How does a binder hold on to a surface where grease and charge lie side by side? That was the problem posed by a SnoaL-like domain-containing protein from Flavobacteriales. The site spanned helices and strands, with isoleucines and a phenylalanine set among lysines and acidic residues, and the binder was a nanobody of 122 residues.

The target sequence: MKQTVIQSKRKKVHLIALLLLISFSIQAQVNSQEEINTKQTVDKFFGYVGAKNPEKIASMVSENVDWYIFESKYMPWTGHRSKREEISELFKTLFSYFIDGSEKLEAQSILIQGKEVAVFGFVERTVKKNGNHFKMPLAIHITVENNLISKFSLYEETLIIEKALK

The starting nanobody: EVQLVESGGGLVQPGGSLTLSCAASGFNIILFAMAWYRQAPGKKRELVAGISTDGSTNYMDSVKGRFTISRDNAKNSVYLQMNSLRAEDTAVYYCARLFYLSPDGRGFVSSWGQGTLVTVSS

In silico complex, binder last:
Amino acid sequence: MKQTVIQSKRKKVHLIALLLLISFSIQAQVNSQEEINTKQTVDKFFGYVGAKNPEKIASMVSENVDWYIFESKYMPWTGHRSKREEISELFKTLFSYFIDGSEKLEAQSILIQGKEVAVFGFVERTVKKNGNHFKMPLAIHITVENNLISKFSLYEETLIIEKALK
Amino acid sequence: EVQLVESGGGLVQPGGSLTLSCAASGFNIILFAMAWYRQAPGKKRELVAGISTDGSTNYMDSVKGRFTISRDNAKNSVYLQMNSLRAEDTAVYYCARLFYLSPDGRGFVSSWGQGTLVTVSS
């Protein structure tokens, strides 16, 4: 009878350990699905950017957004925005400055964690006004909420673009 | 380090079949769109087939109905089943990890494999 009590305690310890392992596995699956959903939203957003469809691009952005492109007075698509409606006009302006199809994007590092994506790489474009070509580093930080972009931050080497625009 | 290693290329007769494989390492393919590109001598590298993270696919017109792209996320691998092969399918085939793949079939590559040669000849 005393040995039966000890065996019962050992079975409870094994059951608790099994339940903890199951809980950890479930949490890992949930985190992976969140990152899949995050990346799918970002992929769809960049797909519309590549298709050069400003209205579709804006549809991927939250009604209220924390939007920032590193600001330059020579680059009217830059600076802060806070409303979805502003994003389509921003991209119309951006697309008007560069030769359609001249862009090349090299994504050297792509980091995905939870609701966030960070992209580090390079972009090349050709300026429509003067035919100048440039290549510059960039970094993009994106936060996704409810399958929409709620935060977008783009950092580029602004001096390179400004010189190319002259 | 991101690596993409293609295999399964070779010499095949017209009307034949091949399966290309791409083993990925250094990242989890479940988070990325993946694609096969090809380059024939003297031609630009062109998208053959792409597969998004949700499993949706895109094909160039000339391979539609003959080629099938698939992914196995558990094996971290991508495949291209090529059926009814033609002489114009002769090329070096490259596996690619995409920065994105749009619904209209546009994609930008973030990493390339070394390529595997497919020759379709009698």

Numbering ran sequentially along each chain, without an antibody scheme. Nothing here was measured: the structures were predicted, and every verdict on binding was inferred from them.

In the starting model, the binder's CDR1 laid I30, L31 and F32 against a patch that included target I36, K39, I110 and I112. T53 of CDR2 met target Q40, while F99 and Y100 of CDR3 gathered around target F46. At each step, a script chose replacements to make in the best design so far, which I will call the incumbent.

## Step 1: Y100L

The Y100L variant showed poorer predicted binding than the starting design. In CDR3, the tyrosine had rested on D43, F46 and G47 of a target helix. Leucine kept the first two but lost G47, which suggested that a broad ring covered this stretch better than a shorter, branched chain. Y100 stayed.

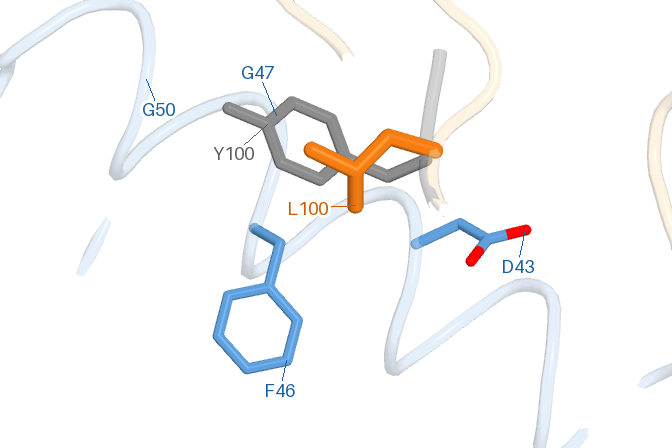
Y100L, with the old side chain in gray, the new one in orange, and target D43, F46, G47 and G50 in blue. Each close-up shows one of several predicted models, with close polar atoms joined by dashes; the description keeps to bonds found in a majority of the models.

## Step 2: L31P

L31P gave a binder predicted to be far looser than the incumbent. This CDR1 leucine had nestled against target E35, I36 and I112, with a backbone hydrogen bond to K39. The proline variant could not be placed reliably. Proline restricts the backbone and lacks both an amide hydrogen and leucine's reach, any of which might have mattered. L31 was kept.

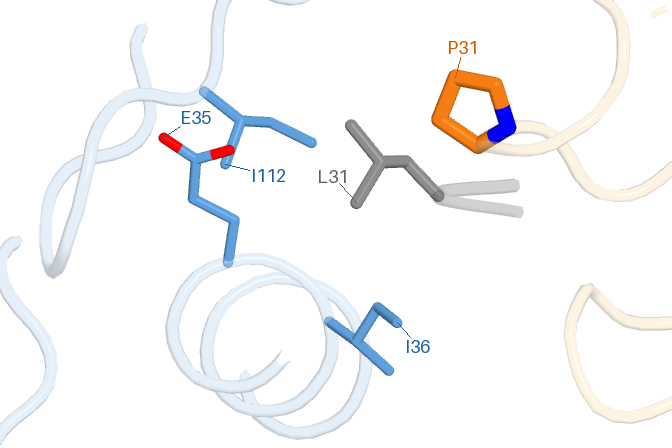
L31P beside target E35, I36 and I112.

## Step 3: F32W

With F32W in place, the binder was expected to bind far worse. The CDR1 phenylalanine had bridged K39 on the target's helix and I110 and I112 on its strand. Tryptophan yielded no trustworthy arrangement, so I could only infer that its double ring was too bulky for this junction. The replacement was dropped.

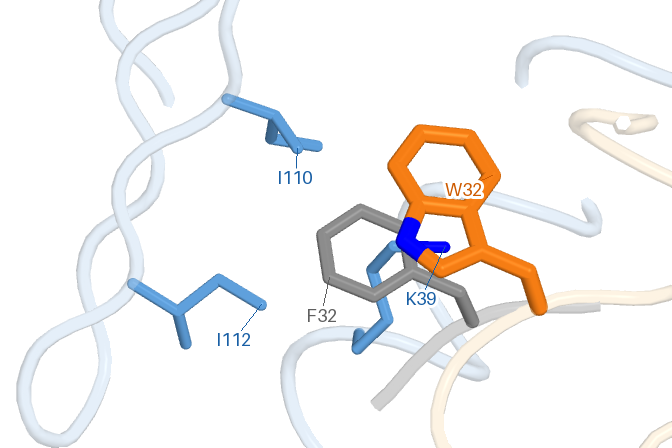
F32W with target K39, I110 and I112.

## Step 4: F32M+T53N

F32M+T53N rendered the binder less potent at binding in the prediction. Methionine held on to target K39 but lost both isoleucines. In CDR2, threonine had leaned on target Q40 and hydrogen-bonded to it, whereas asparagine only grazed K39, Q40 and D43. Contacts thinned at both positions, so this step could not apportion the blame, and the pair was discarded.

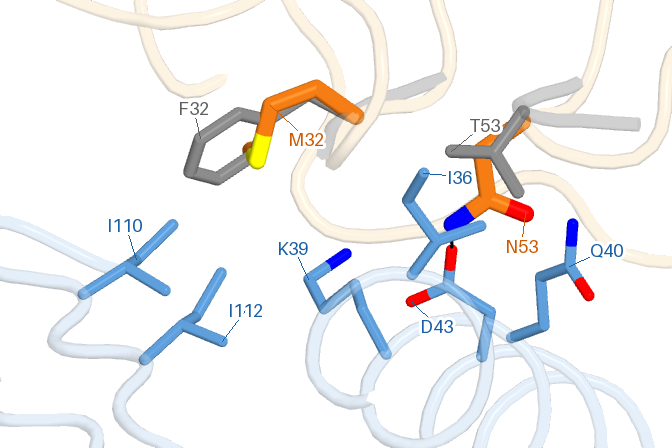
F32M+T53N among target I36, K39, Q40, D43, I110 and I112.

## Step 5: R97S

The R97S variant was predicted to associate far less readily than the incumbent. This arginine, at the base of CDR3, had merely brushed target A107 and I110, yet with serine no dependable binding mode emerged. Such faint contacts did not explain the loss. Perhaps the arginine supported the shape of the loop; in any case, it remained.

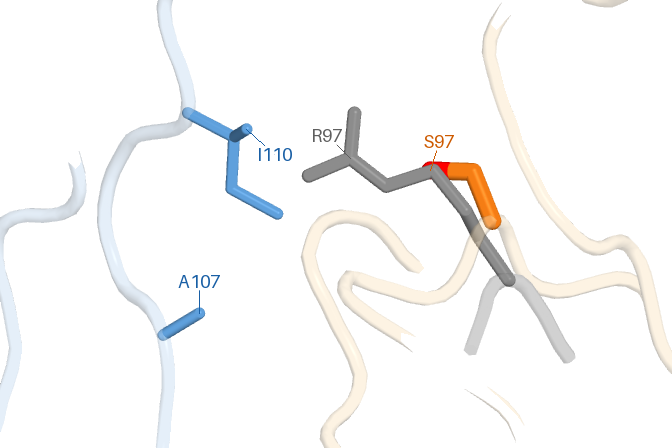
R97S near target A107 and I110.

## Step 6: F32D

With F32D in place, computed binding was far weaker than for the incumbent. One might have imagined aspartate pairing with target K39, but the model found no convincing placement. The ring had also covered target I110 and I112, and a carboxylate there would probably have shed water with little in return. The incumbent stood.

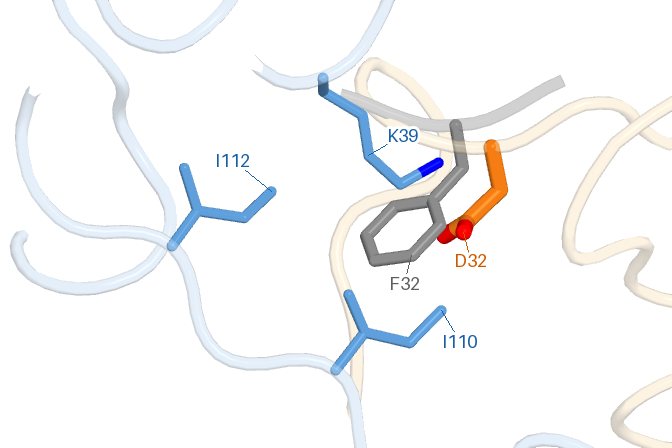
F32D alongside target K39, I110 and I112.

## Step 7: F32E

The F32E variant showed far poorer predicted binding and was set aside. Glutamate offered one more methylene than aspartate, but the ring's contacts with target K39, I110 and I112 again gave way to an uncertain complex. Extra reach apparently did not make a negative charge suit this largely nonpolar spot.

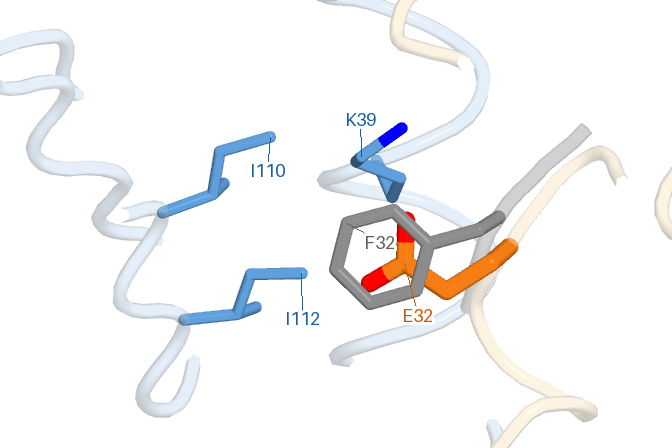
F32E and target residues K39, I110 and I112.

## Step 8: T53Y

T53Y left the binder far looser than the incumbent, according to the prediction. Where threonine had engaged target Q40 alone, tyrosine spread across K39, Q40 and D43 and hydrogen-bonded to the Q40 backbone. The wider contact did not account for the result, though covering charged groups with a large ring may have cost more than it returned. T53 stayed.

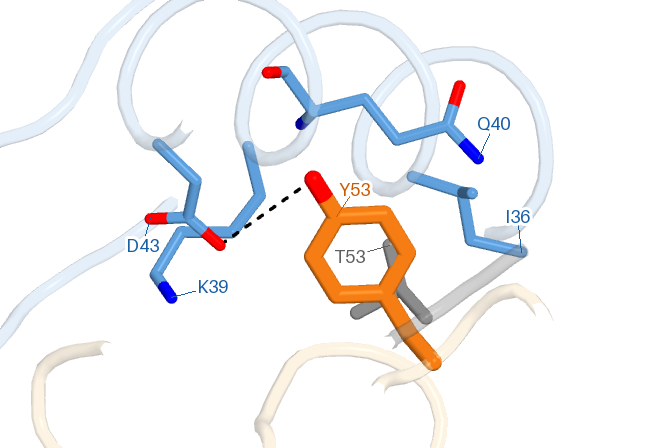
T53Y with target I36, K39, Q40 and D43.

## Step 9: S110T

With S110T in place, the binder was predicted to bind better, and this variant became the incumbent. The CDR3 residue sat against target A107 both before and after, while elsewhere binder T53 lost its hydrogen bond to target Q40. The contacts offered no clear reason for the gain. Threonine's extra methyl group might have improved the fit or steadied the backbone.

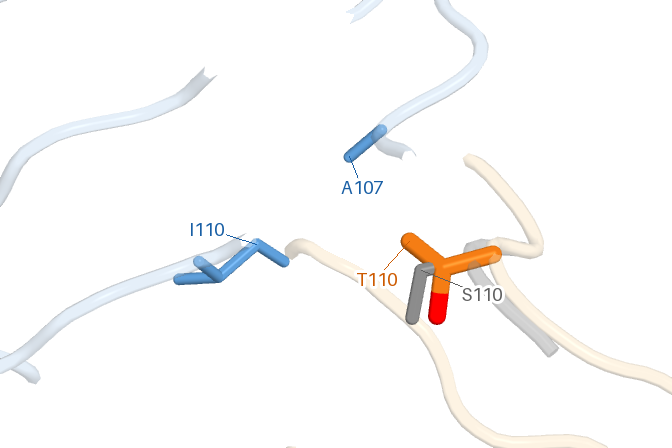
Binder S110T beside target A107 and I110.

## Step 10: D54T

D54T left the binder about as potent at binding as the incumbent, by computation. The CDR2 aspartate had hardly reached target Q40, and threonine settled against it. Neither the closer contact nor the loss of charge seemed to count for much, and the replacement was not carried forward.

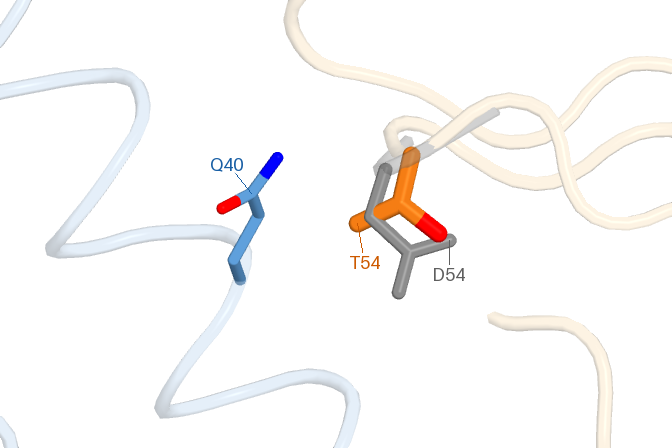
D54T next to target Q40.

## Step 11: F32V+D54L

The F32V+D54L variant was modelled as associating far less readily than the incumbent. F32 had lain on target K39, I110 and I112, and D54 had skimmed Q40, but neither new residue could be located with confidence. Valine may have been too short to span helix and strand, although leucine's share was not isolated. Neither was retained.

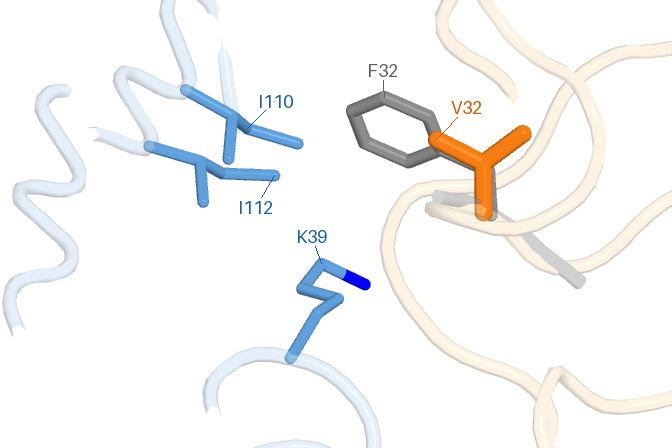
The F32V replacement with target K39, I110 and I112.

## Step 12: F108E

With F108E in place, predicted binding was far stronger than for the incumbent. This CDR3 phenylalanine had pressed on target K104 and L105, whereas glutamate only grazed L105. Elsewhere, binder F99 gained contact with target K39, and binder R106 lost its hydrogen bond to the backbone of target G50.

An acid might have suited the neighborhood of K104, but no salt bridge appeared, and target E103 was also close. A resettling of the loop was another possibility. The cause stayed open, and F108E joined S110T in the new incumbent.

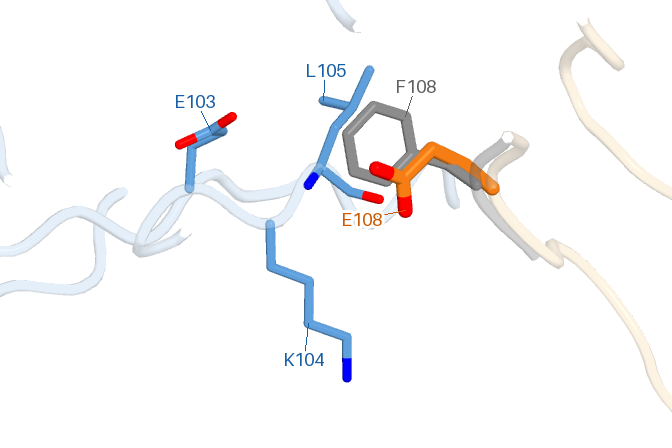
F108E near target E103, K104 and L105.

## Step 13: F32M

The F32M variant showed essentially unchanged predicted binding. Methionine touched target K39, I110 and I112 only lightly compared with the ring, while binder D54 came to rest on target Q40. A flexible, nonpolar chain of similar size apparently sufficed. This cast some suspicion on T53N in step 4, though the background had changed since then. The incumbent kept F32.

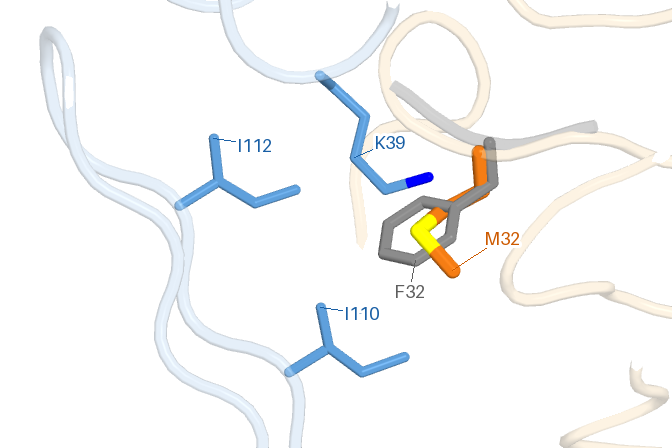
F32M beside target K39, I110 and I112.

## Step 14: F32R

F32R produced a binder computed to be far looser than the incumbent. In place of phenylalanine's nonpolar contacts, arginine brought a positive charge close to target K39. That lysine lost both its backbone hydrogen bond with binder L31 and its contact with binder F99, consistent with repulsion disturbing both loops. New contacts from binder D54 to target Q40 and binder S102 to target G47 evidently did not compensate, and F32R was rejected.

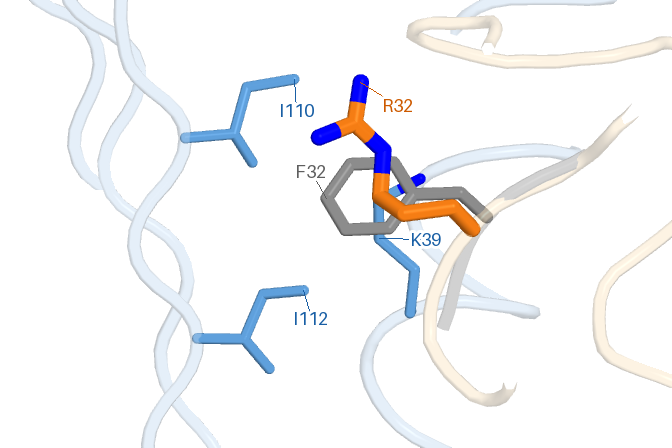
F32R with target K39, I110 and I112.

## Step 15: S52A+T57I

With S52A+T57I in place, the binder was expected to bind better than the incumbent, and both replacements were kept. Neither CDR2 position had a lasting contact with the target, before or after. Each traded a hydroxyl-bearing side chain for a nonpolar one, perhaps adjusting the loop indirectly, but neither could be credited alone.

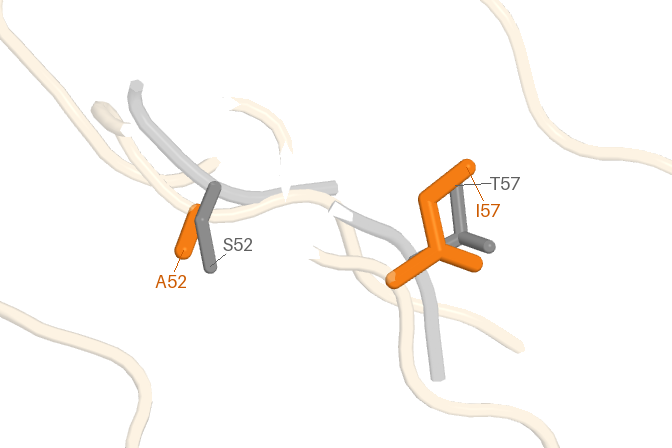
S52A+T57I, with no target residue near enough to be drawn.

## The resulting design

The best design carried S52A+T57I+F108E+S110T. It was predicted to bind far better than the start, and its interface was modelled with confidence.

Its sequence: EVQLVESGGGLVQPGGSLTLSCAASGFNIILFAMAWYRQAPGKKRELVAGIATDGSINYMDSVKGRFTISRDNAKNSVYLQMNSLRAEDTAVYYCARLFYLSPDGRGEVTSWGQGTLVTVSS

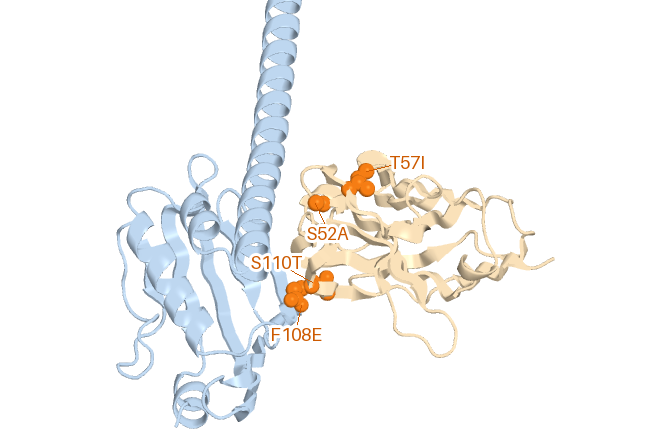
The whole final complex, with the target in pale blue, the binder in pale orange, and side chains that differ from the start as orange spheres.

So what did this target want? The predictions favored a nonpolar core built from two loops. In CDR1, I30 and L31 covered target I36, L31 also reached E35 and I112, and F32 spanned K39, I110 and I112. In CDR3, F99, which was never varied, touched target K39, F46, L105, A107, I110 and V119, while Y100 suited the helix better than leucine did. Hydrogen bonds completed the final model: binder L31 and F99 made backbone bonds to target K39, T53 bonded to target Q40 and D43, and R106 again reached the backbone of target G50.

On the binder, the predictions favored phenylalanine or methionine at 32, a small threonine at 53 and 110, glutamate over phenylalanine at 108, and alanine with isoleucine at 52 and 57. They argued against either charge or tryptophan at 32, proline at 31, tyrosine at 53, and trading R97 for serine, however little that arginine seemed to touch the target.